Substitutions in a minibinder against TsaB

The target was bacterial TsaB, the dimerization subunit of the tRNA threonylcarbamoyltransferase complex.

Target sequence: MKILALEFSSDQRSVAVVDEGRLRGRAQETGARANRTLSLVQTALGEARLEREQIECLAIGLGPGSYTGIRSAIALAQGWQLALGTKMIGVNSFECLAAGAQLDNLRGRVNLVIDAQRDEFYLARYNVEAAGYQQIEPVHLAGMKEVLAHAAAGEWIAGPQAIHGLPHARILFPDAATLGKLAATRNDFIPGEMLEPIYLREPRFVKATPPRIALREDR

Starting binder sequence: DDDDDDEEFVEEIEELVEEIEDNFKMIIDWTSKIKSKDEVKKILKQMAKFGLKDLNKLADEFDDEKVKKALKKAIKTLGKLEEKFLKELD

In silico complex, binder last:
């Protein structure tokens, strides 16, 4: 099955083409840049020597992570499906990180950490071995104290951002090549209208507190 | 911290609308080569419907006034983008 994968949930936006579980083309960009999606898609398809009509499935990283990136990827996938009837699979971006950690030869207890704003992180814990990975704690909100405690216990800390206080934490991005390989083993296709970003912190929760605006600093 | 998070989310909403516009352009450009004008219009209308549904859901879930204003503006902008592209297809 010819798969085009979009992983936009972090500062590294990536597109990959995977055919029968093998990477055939990829493109990525790290850093804030609006409006690079077309270039990424064209580069990945060009490297794969495929036309967009030949893609049979879209694989989408659902986060958690960048609101803009995830929703932009979903919107593009929905348009692509409307145009061509292309199948879709959504994948939790933590699973991409876990598979990436295994490919990077991280072993034992691995703490995957994604910035959740308000000095908190989305944290998922995995046991990673050469043969596979298994989630040992589901995704939850964690503060820096919890993350530091796992680091002090000698466990891996990895994620798509630098962590103040842990300069040796591993930078690891969820990436489209890994996403496409994960999707190649699946057949749980869904309509594009059913794609939903994964959020642990509801937008209302994030916005329930009025900003403590420094407008009173003039005093 | 909270002020930075709220302003950052407002900026993300604005960026999202720009990225949706670019997605519209991309899908219109390549579908216009292989589909009738009426088919391209139907695709555009459905893409706009998905975007509006998504933004309205977010607007209903937020209590912050700045975020609500940004989402209401984004909803209006998306509607104007749909009208713009429909006219360009005529």
């Amino acid at each position: 099955m010819k798969i085009l994968a979009l992983e936009f949930s972090s500062d590294q936006r990536s597109v990959a083409v995977v055919d029968e579980g093998r990477l055939r083309g990829r493109a990525q960009e790290t850093g804030a840049r609006a409006n690079r999606t077309l270039s990424l898609v064209q580069t990945a398809l060009g490297e794969a020597r495929l036309e967009r009509e030949q893609i049979e499935c879209l694989a989408i990283g659902l986060g958690p992570g960048s609101y803009t990136g995830i929703r932009s990827a979903i919107a593009l996938a929905q348009g692509w499906q409307l145009a061509l009837g292309t199948k879709m699979i959504g994948v939790n971006s933590f699973e991409c990180l876990a598979a990436g950690a295994q490919l990077d030869n991280l072993r034992g207890r691995v703490n995957l950490v994604i910035d959740a704003q308000r000095d908190e992180f989305y944290l998922a814990r995995y046991n990673v071995e050469a043969a596979g990975y298994q989630q040992i704690e589901p995704v939850h909100l964690a503060g820096m104290k919890e993350v530091l405690a796992h680091a002090a216990a000698g466990e891996w800390i990895a994620g798509p951002q630098a962590i103040h206080g842990l300069p040796h934490a591993r930078i690891l991005f969820p990436d489209a090549a890994t996403l496409g390989k994960l999707a190649a083993t699946r057949n749980d296709f869904i309509p594009g209208e059913m794609l939903e970003p994964i959020y642990l912190r509801e937008p209302r929760f994030v916005k329930a507190t009025p900003p403590r605006i420094a407008l009173r600093e003039d005093r | 911290d909270d002020d930075d998070d709220d302003e950052e989310f407002v900026e993300e909403i604005e960026e999202l609308v720009e990225e949706i516009e670019d997605n519209f352009k991309m899908i219109i450009d390549w579908t216009s080569k292989i589909k009738s004008k009426d088919e391209v219009k139907k695709i555009l209308k459905q893409m706009a419907k998905f975007g509006l549904k998504d933004l309205n859901k977010l607007a209903d879930e937020f209590d912050d006034e700045k975020v609500k204003k940004a989402l209401k503006k984004a909803i209006k902008t998306l509607g104007k983008l749909e009208e713009k592209f429909l006219k360009e297809l005529d």

All structures and changes in binding were computed, and none was confirmed by measurement.

The first step combined D5->E, Q46->L and D54->S. The binder's D5 had hydrogen-bonded to the target's R118 backbone, Q46 had rested on L82, and D54 had formed a salt bridge with R71. The result was predicted to bind about as tightly as the start, which was retained. In a shifted pose, E5 only grazed the target, L46 stayed on L82, and S54 hydrogen-bonded to R71.

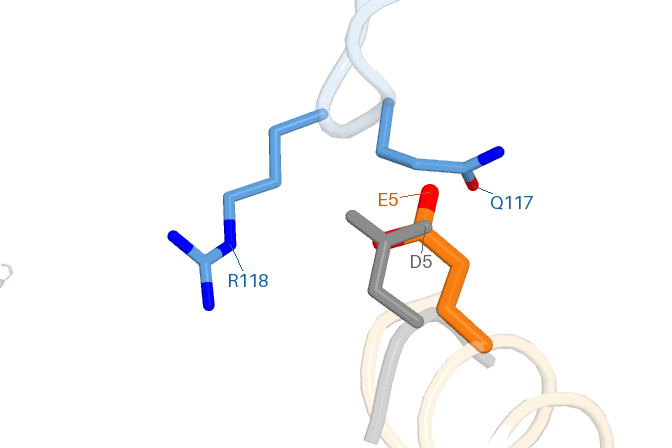
D5->E beside Q117 and R118, with the old side chain gray, the new one orange and target residues blue. Each close-up shows one of several predicted models, with close polar atoms joined by dashes; some don't hold up in repeat predictions, and the text doesn't count them.

L16->M changed a first-helix leucine that lay against the target's R71. Predicted affinity fell. The methionine touched T68 instead, and its flexible chain probably fitted less snugly than leucine.

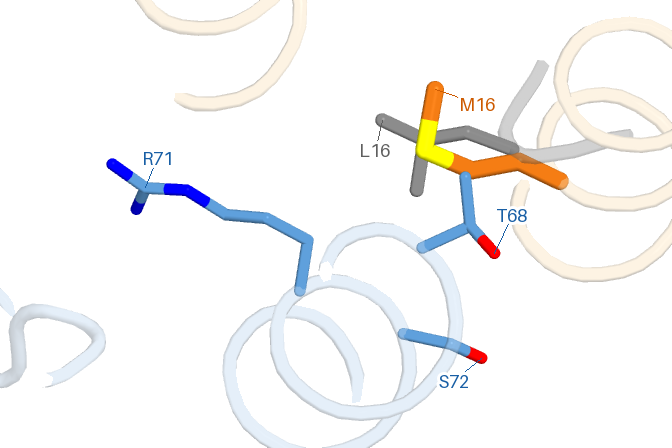
L16->M with target T68, R71 and S72.

I27->S replaced a first-helix residue packed against the target's L76 and G79. Computed binding was far weaker. Serine made no lasting contact and the pose moved. Glycine leaves a helix surface exposed, and serine was presumably too small and polar to cover it.

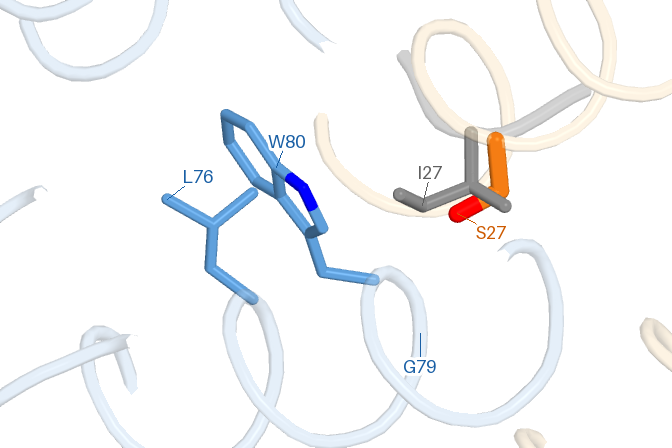
I27->S with target L76, G79 and W80.

E12->Y, E19->W and F50->L came together. E12 had hydrogen-bonded to the target's Y67 and T68, E19 had engaged R13 and S72, and F50 had lain on Q78, L82 and E193. This binder was predicted to be much looser than the best design so far. The pose shifted, with Y12 on T68 and L50 off L82. W19 spread across F8, R13, A34 and S72 but gave up the salt bridge to R13, one possible cost among several.

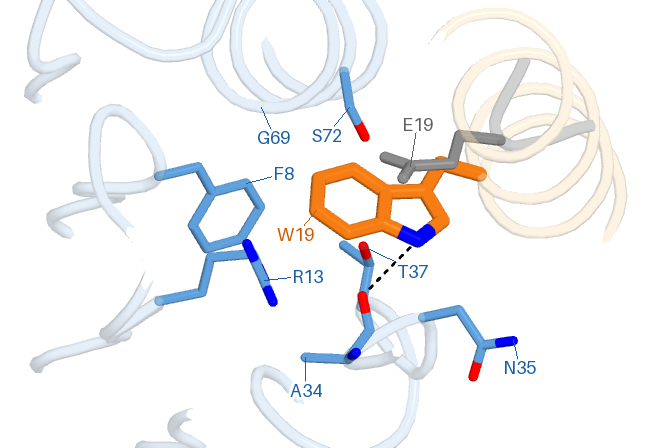
E19->W with target F8, R13, A34 and S72.

With I27->L, the isoleucine on the target's L76 and G79 became its isomer. Modelled affinity dropped. Leucine kept both partners, while the binder's M26 lost T37 and its T31 lost A83, suggesting that shape mattered here as well as hydrophobicity.

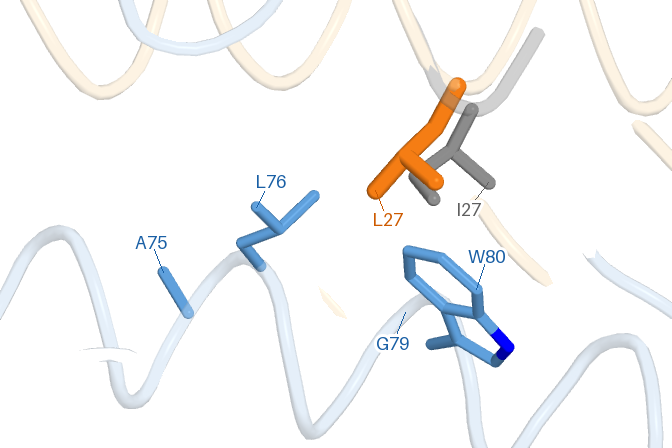
I27->L with target A75, L76, G79 and W80.

The next step made D2->E, E12->G and I27->Y. D2 had no stable partner, E12 had bonded to the target's Y67 and T68, and I27 had covered L76 and G79. Predicted binding rose, and this became the best design so far. In the altered pose, E2 paired with R204 and G12 hardly met T68. Y27 extended its packing to W80 and hydrogen-bonded to the L76 and W80 backbones. A ring with a polar tip plausibly suited that surface, though the gain belonged to the three substitutions jointly.

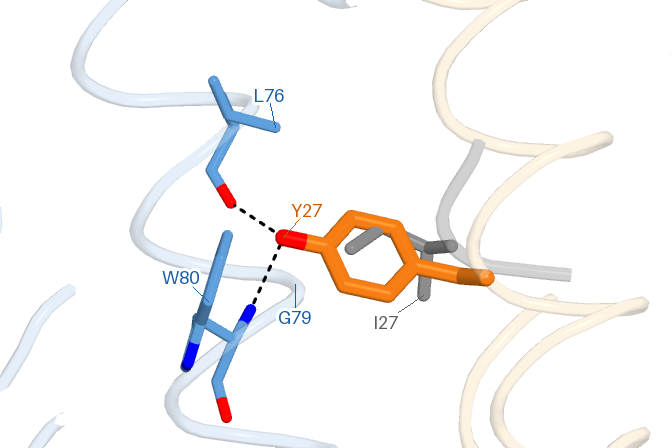
I27->Y with target L76, G79 and W80.

I13->M, Y27->G and E61->A followed. I13 had brushed the target's T68, Y27 had sat on L76, G79 and W80, and E61 had packed and made a backbone hydrogen bond with V206. The variant was predicted to bind far more weakly. No reliable pose emerged, so its contacts could not be read. Removing the tyrosine was a likely contributor, given the earlier serine result.

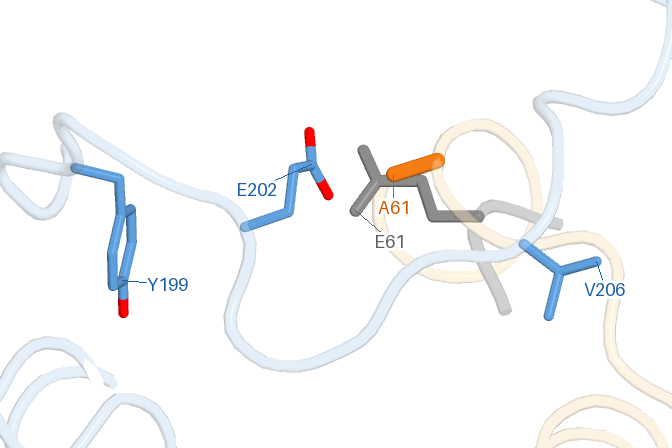
E61->A with target Y199, E202 and V206.

N23->Y changed an asparagine, one turn from Y27, that touched only the target's L76. Computed affinity increased, and the tyrosine was carried forward in the new best design so far. It packed against T37, L38, S72, A75 and L76 and hydrogen-bonded to S72. The ring apparently filled a largely nonpolar hollow between target helices while satisfying the serine.

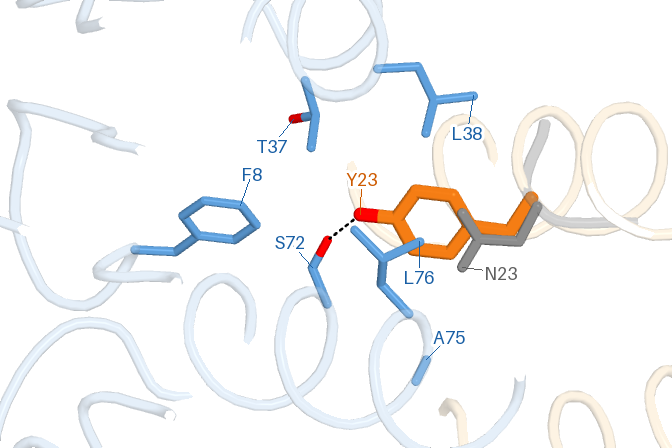
N23->Y with target T37, L38, S72, A75 and L76.

D5->E, M26->F and D63->E were then combined. D5 had contacted the target's Q117 and R118 near the like-charged D115, M26 had packed on L38 and R52, and D63 had been free. Predicted binding was steady, and the substitutions were not kept. E5 held Q117 and R118, F26 additionally reached L76 and W80, and E63 met F205. The contacts did not explain why broader packing brought no gain.

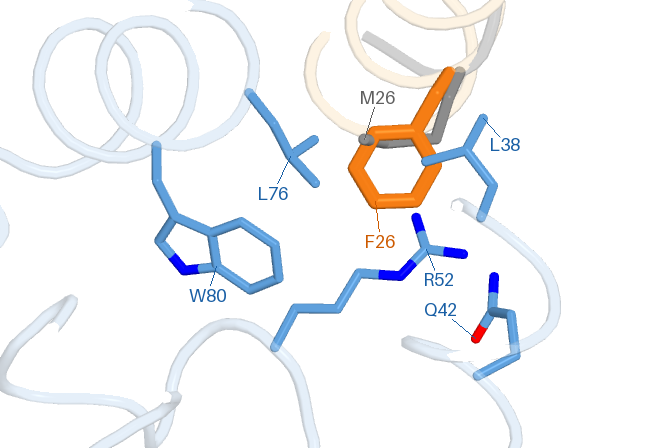
M26->F with target L38, R52, L76 and W80.

D54->A removed a loop carboxylate that now sat near the target's E196. The variant was predicted to bind about as well as the best design so far, which stayed unchanged. Alanine rested on R71. As with the earlier serine, the acid seemed dispensable, and any repulsion was probably mild.

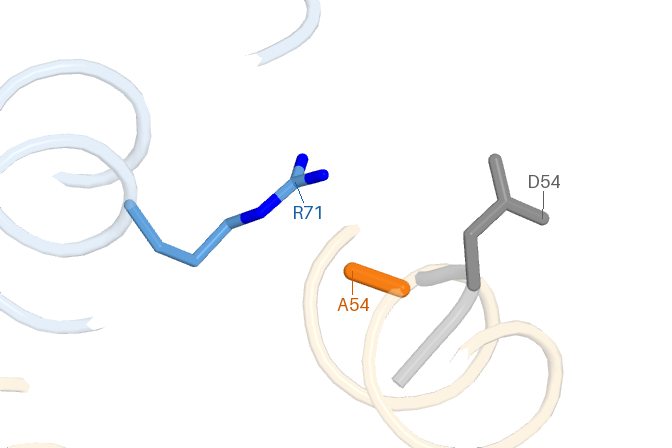
D54->A with target R71, the old binder overlaid on the new pose.

Next came D6->T, D22->I and Y23->K. D6 had formed a salt bridge with the target's R118, D22 had skimmed N35 and L38, and Y23 had filled the hollow around L76. Modelled affinity fell sharply. T6 lost contact, I22 packed on L38, and K23 hydrogen-bonded to S72 without the ring's packing. Both the lost packing and the lost salt bridge could have contributed.

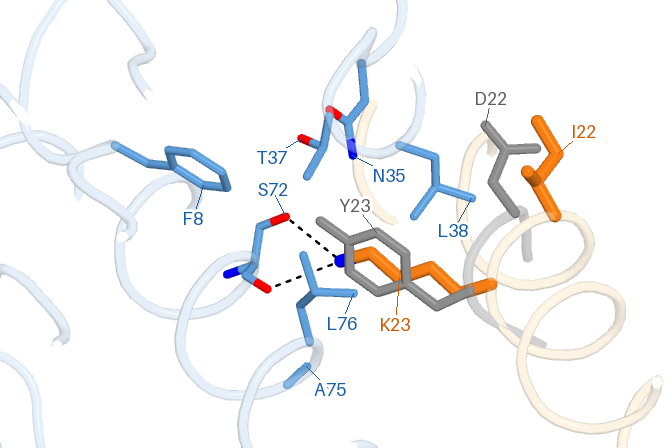
Y23->K and D22->I with target N35, T37, L38, S72 and L76.

D5->E was then tried alone, at the aspartate touching the target's Q117 and R118 backbone. Computed binding was essentially unchanged, and aspartate stayed. Glutamate kept both contacts and no longer sat close to D115, so either acid appeared to serve.

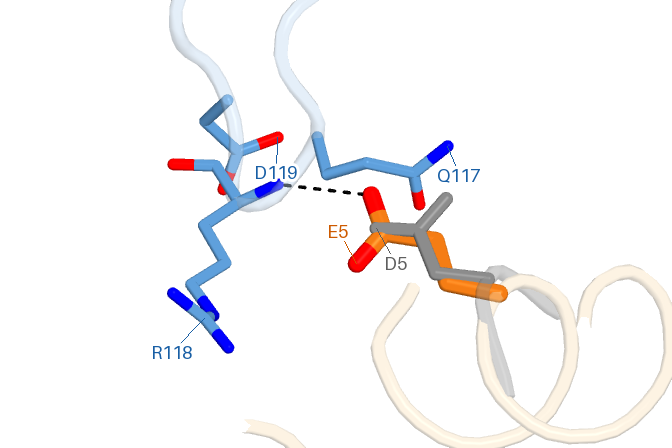
D5->E with target Q117, R118 and D119.

K53->P replaced a loop lysine that paired with the target's E196, lay against R71 despite their shared charge, and hydrogen-bonded to Y67 through its backbone. The resulting binder was predicted to be looser. Proline held none of these contacts, as might be expected of a residue with no charge, long chain or backbone NH.

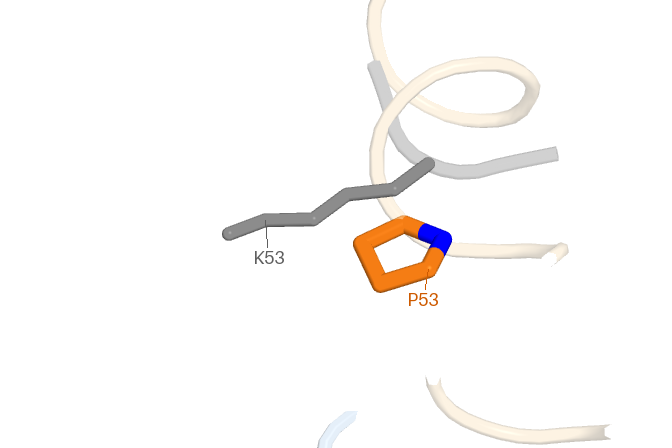
K53->P, with the old binder overlaid on the new pose and no target residue near enough to draw.

E19->D, K35->E and L55->F were made together. E19 had engaged the target's R13, A34, T37 and S72, the loop residue K35 had packed and hydrogen-bonded at A83, and L55 had touched Y67. Predicted affinity dropped steeply. D19 kept its hydrogen bonds but traded R13 for R33, while E35 and F55 both disengaged. With changes at separate sites, no single cause could be assigned.

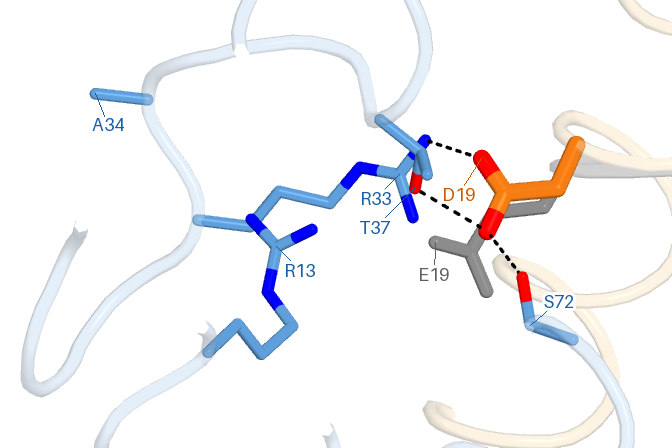
E19->D with target R13, R33, A34, T37 and S72.

L16->N altered the leucine that now spanned the target's T68, R71 and S72. Modelled binding was lower. Asparagine touched only T68, and a hydrogen bond to that backbone apparently could not replace nonpolar packing along the arginine.

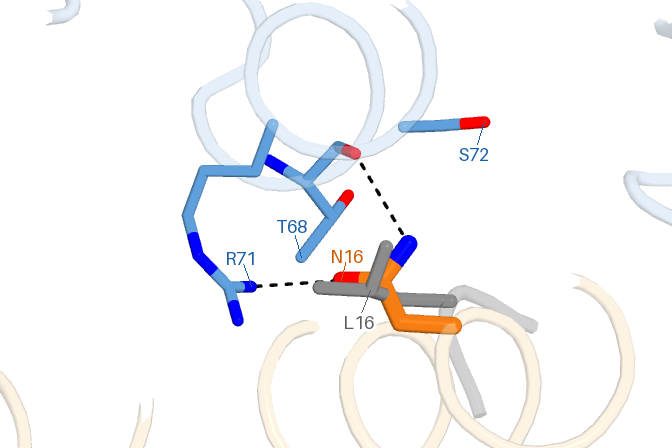
L16->N with target T68, R71 and S72.

Y23->E put an acid in place of the ring lying among the target's T37, L38, S72, A75 and L76. The binder was predicted to be much looser than the best design so far. Glutamate retained A75 and L76, with a hydrogen bond to the L76 backbone, but lost the rest. It probably underfilled the hollow and brought charge into nonpolar surroundings.

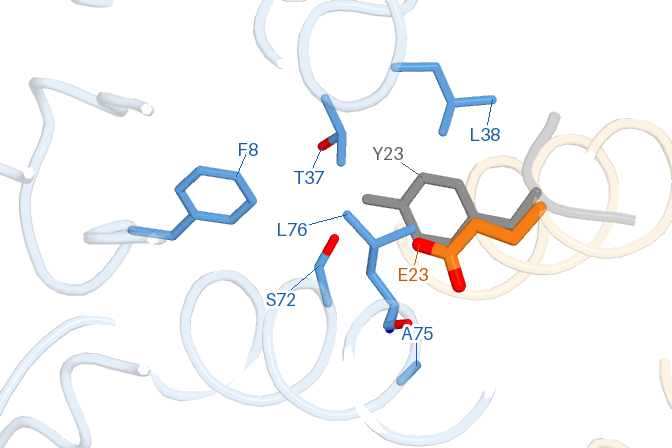
Y23->E with target T37, L38, S72, A75 and L76.

E2->Q, L16->I and Y23->I were combined. E2 had only grazed the target's R118, L16 had covered T68, R71 and S72, and Y23 had occupied the hollow. Computed affinity fell a long way. Q2 remained marginal, I16 lost S72, and I23 reached only L76. Hydrophobicity alone seemed insufficient at 23, although the change at 16 may have shared the cost.

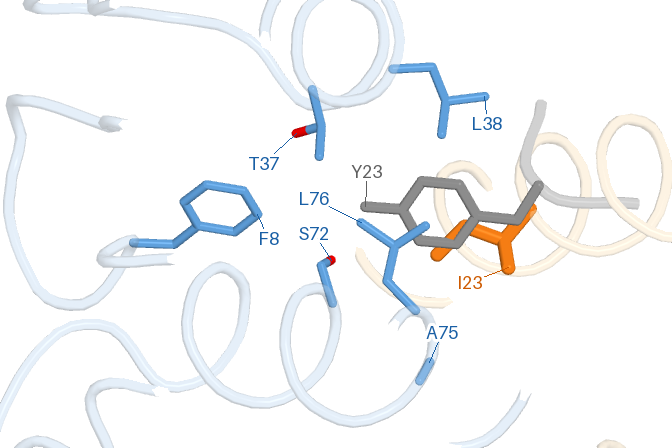
Y23->I with target T37, L38, S72, A75 and L76.

D22->E lengthened an acid in faint contact with the target's N35 and L38. Predicted binding held steady, and the substitution was not adopted. Glutamate merely brushed L38, consistent with a peripheral position.

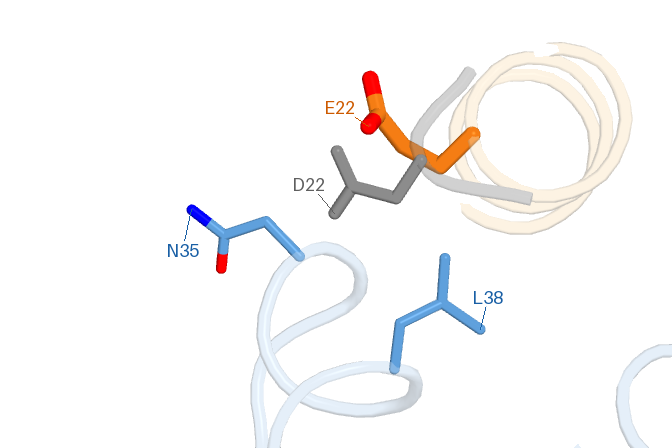
D22->E with target N35 and L38.

The best design overall carried D2->E, E12->G, I27->Y and N23->Y. It had a confidently modelled interface and was predicted to bind far better than the start.

Final binder sequence: DEDDDDEEFVEGIEELVEEIEDYFKMYIDWTSKIKSKDEVKKILKQMAKFGLKDLNKLADEFDDEKVKKALKKAIKTLGKLEEKFLKELD

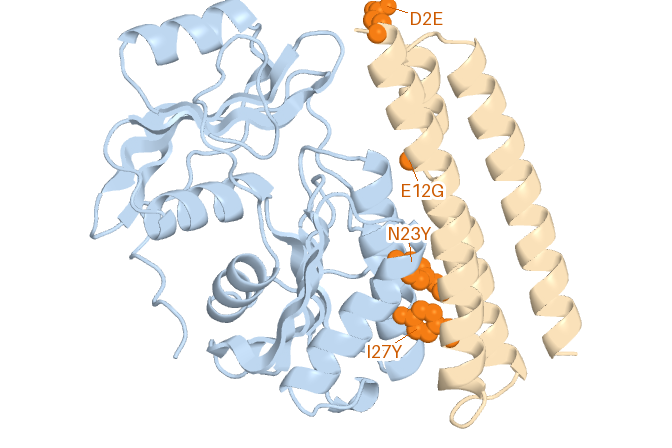
The final complex, with the target pale blue, the binder pale orange and side chains that differ from the start as orange spheres.

Against TsaB, the predictions favor a binder helix that lays large side chains along the target's T68 to W80 stretch. The clearest preference is tyrosine at binder position 23, filling the hollow around L38 and L76 and hydrogen-bonding to S72. Tyrosine at 27, over G79 and W80, is also favored, though it was never introduced alone. Leucine suits 16, against R71, and lysine suits 53, beside E196. With less direct evidence, the models support glutamate at 19 for the target's R13, and nonpolar packing from the binder's M26, W30 and I43 around L38, W80 and L82. Positions 5, 22 and 54 tolerated the modest changes tried. The predictions argue against small residues or leucine at 27, charged or smaller residues at 23, methionine or asparagine at 16, and proline at 53.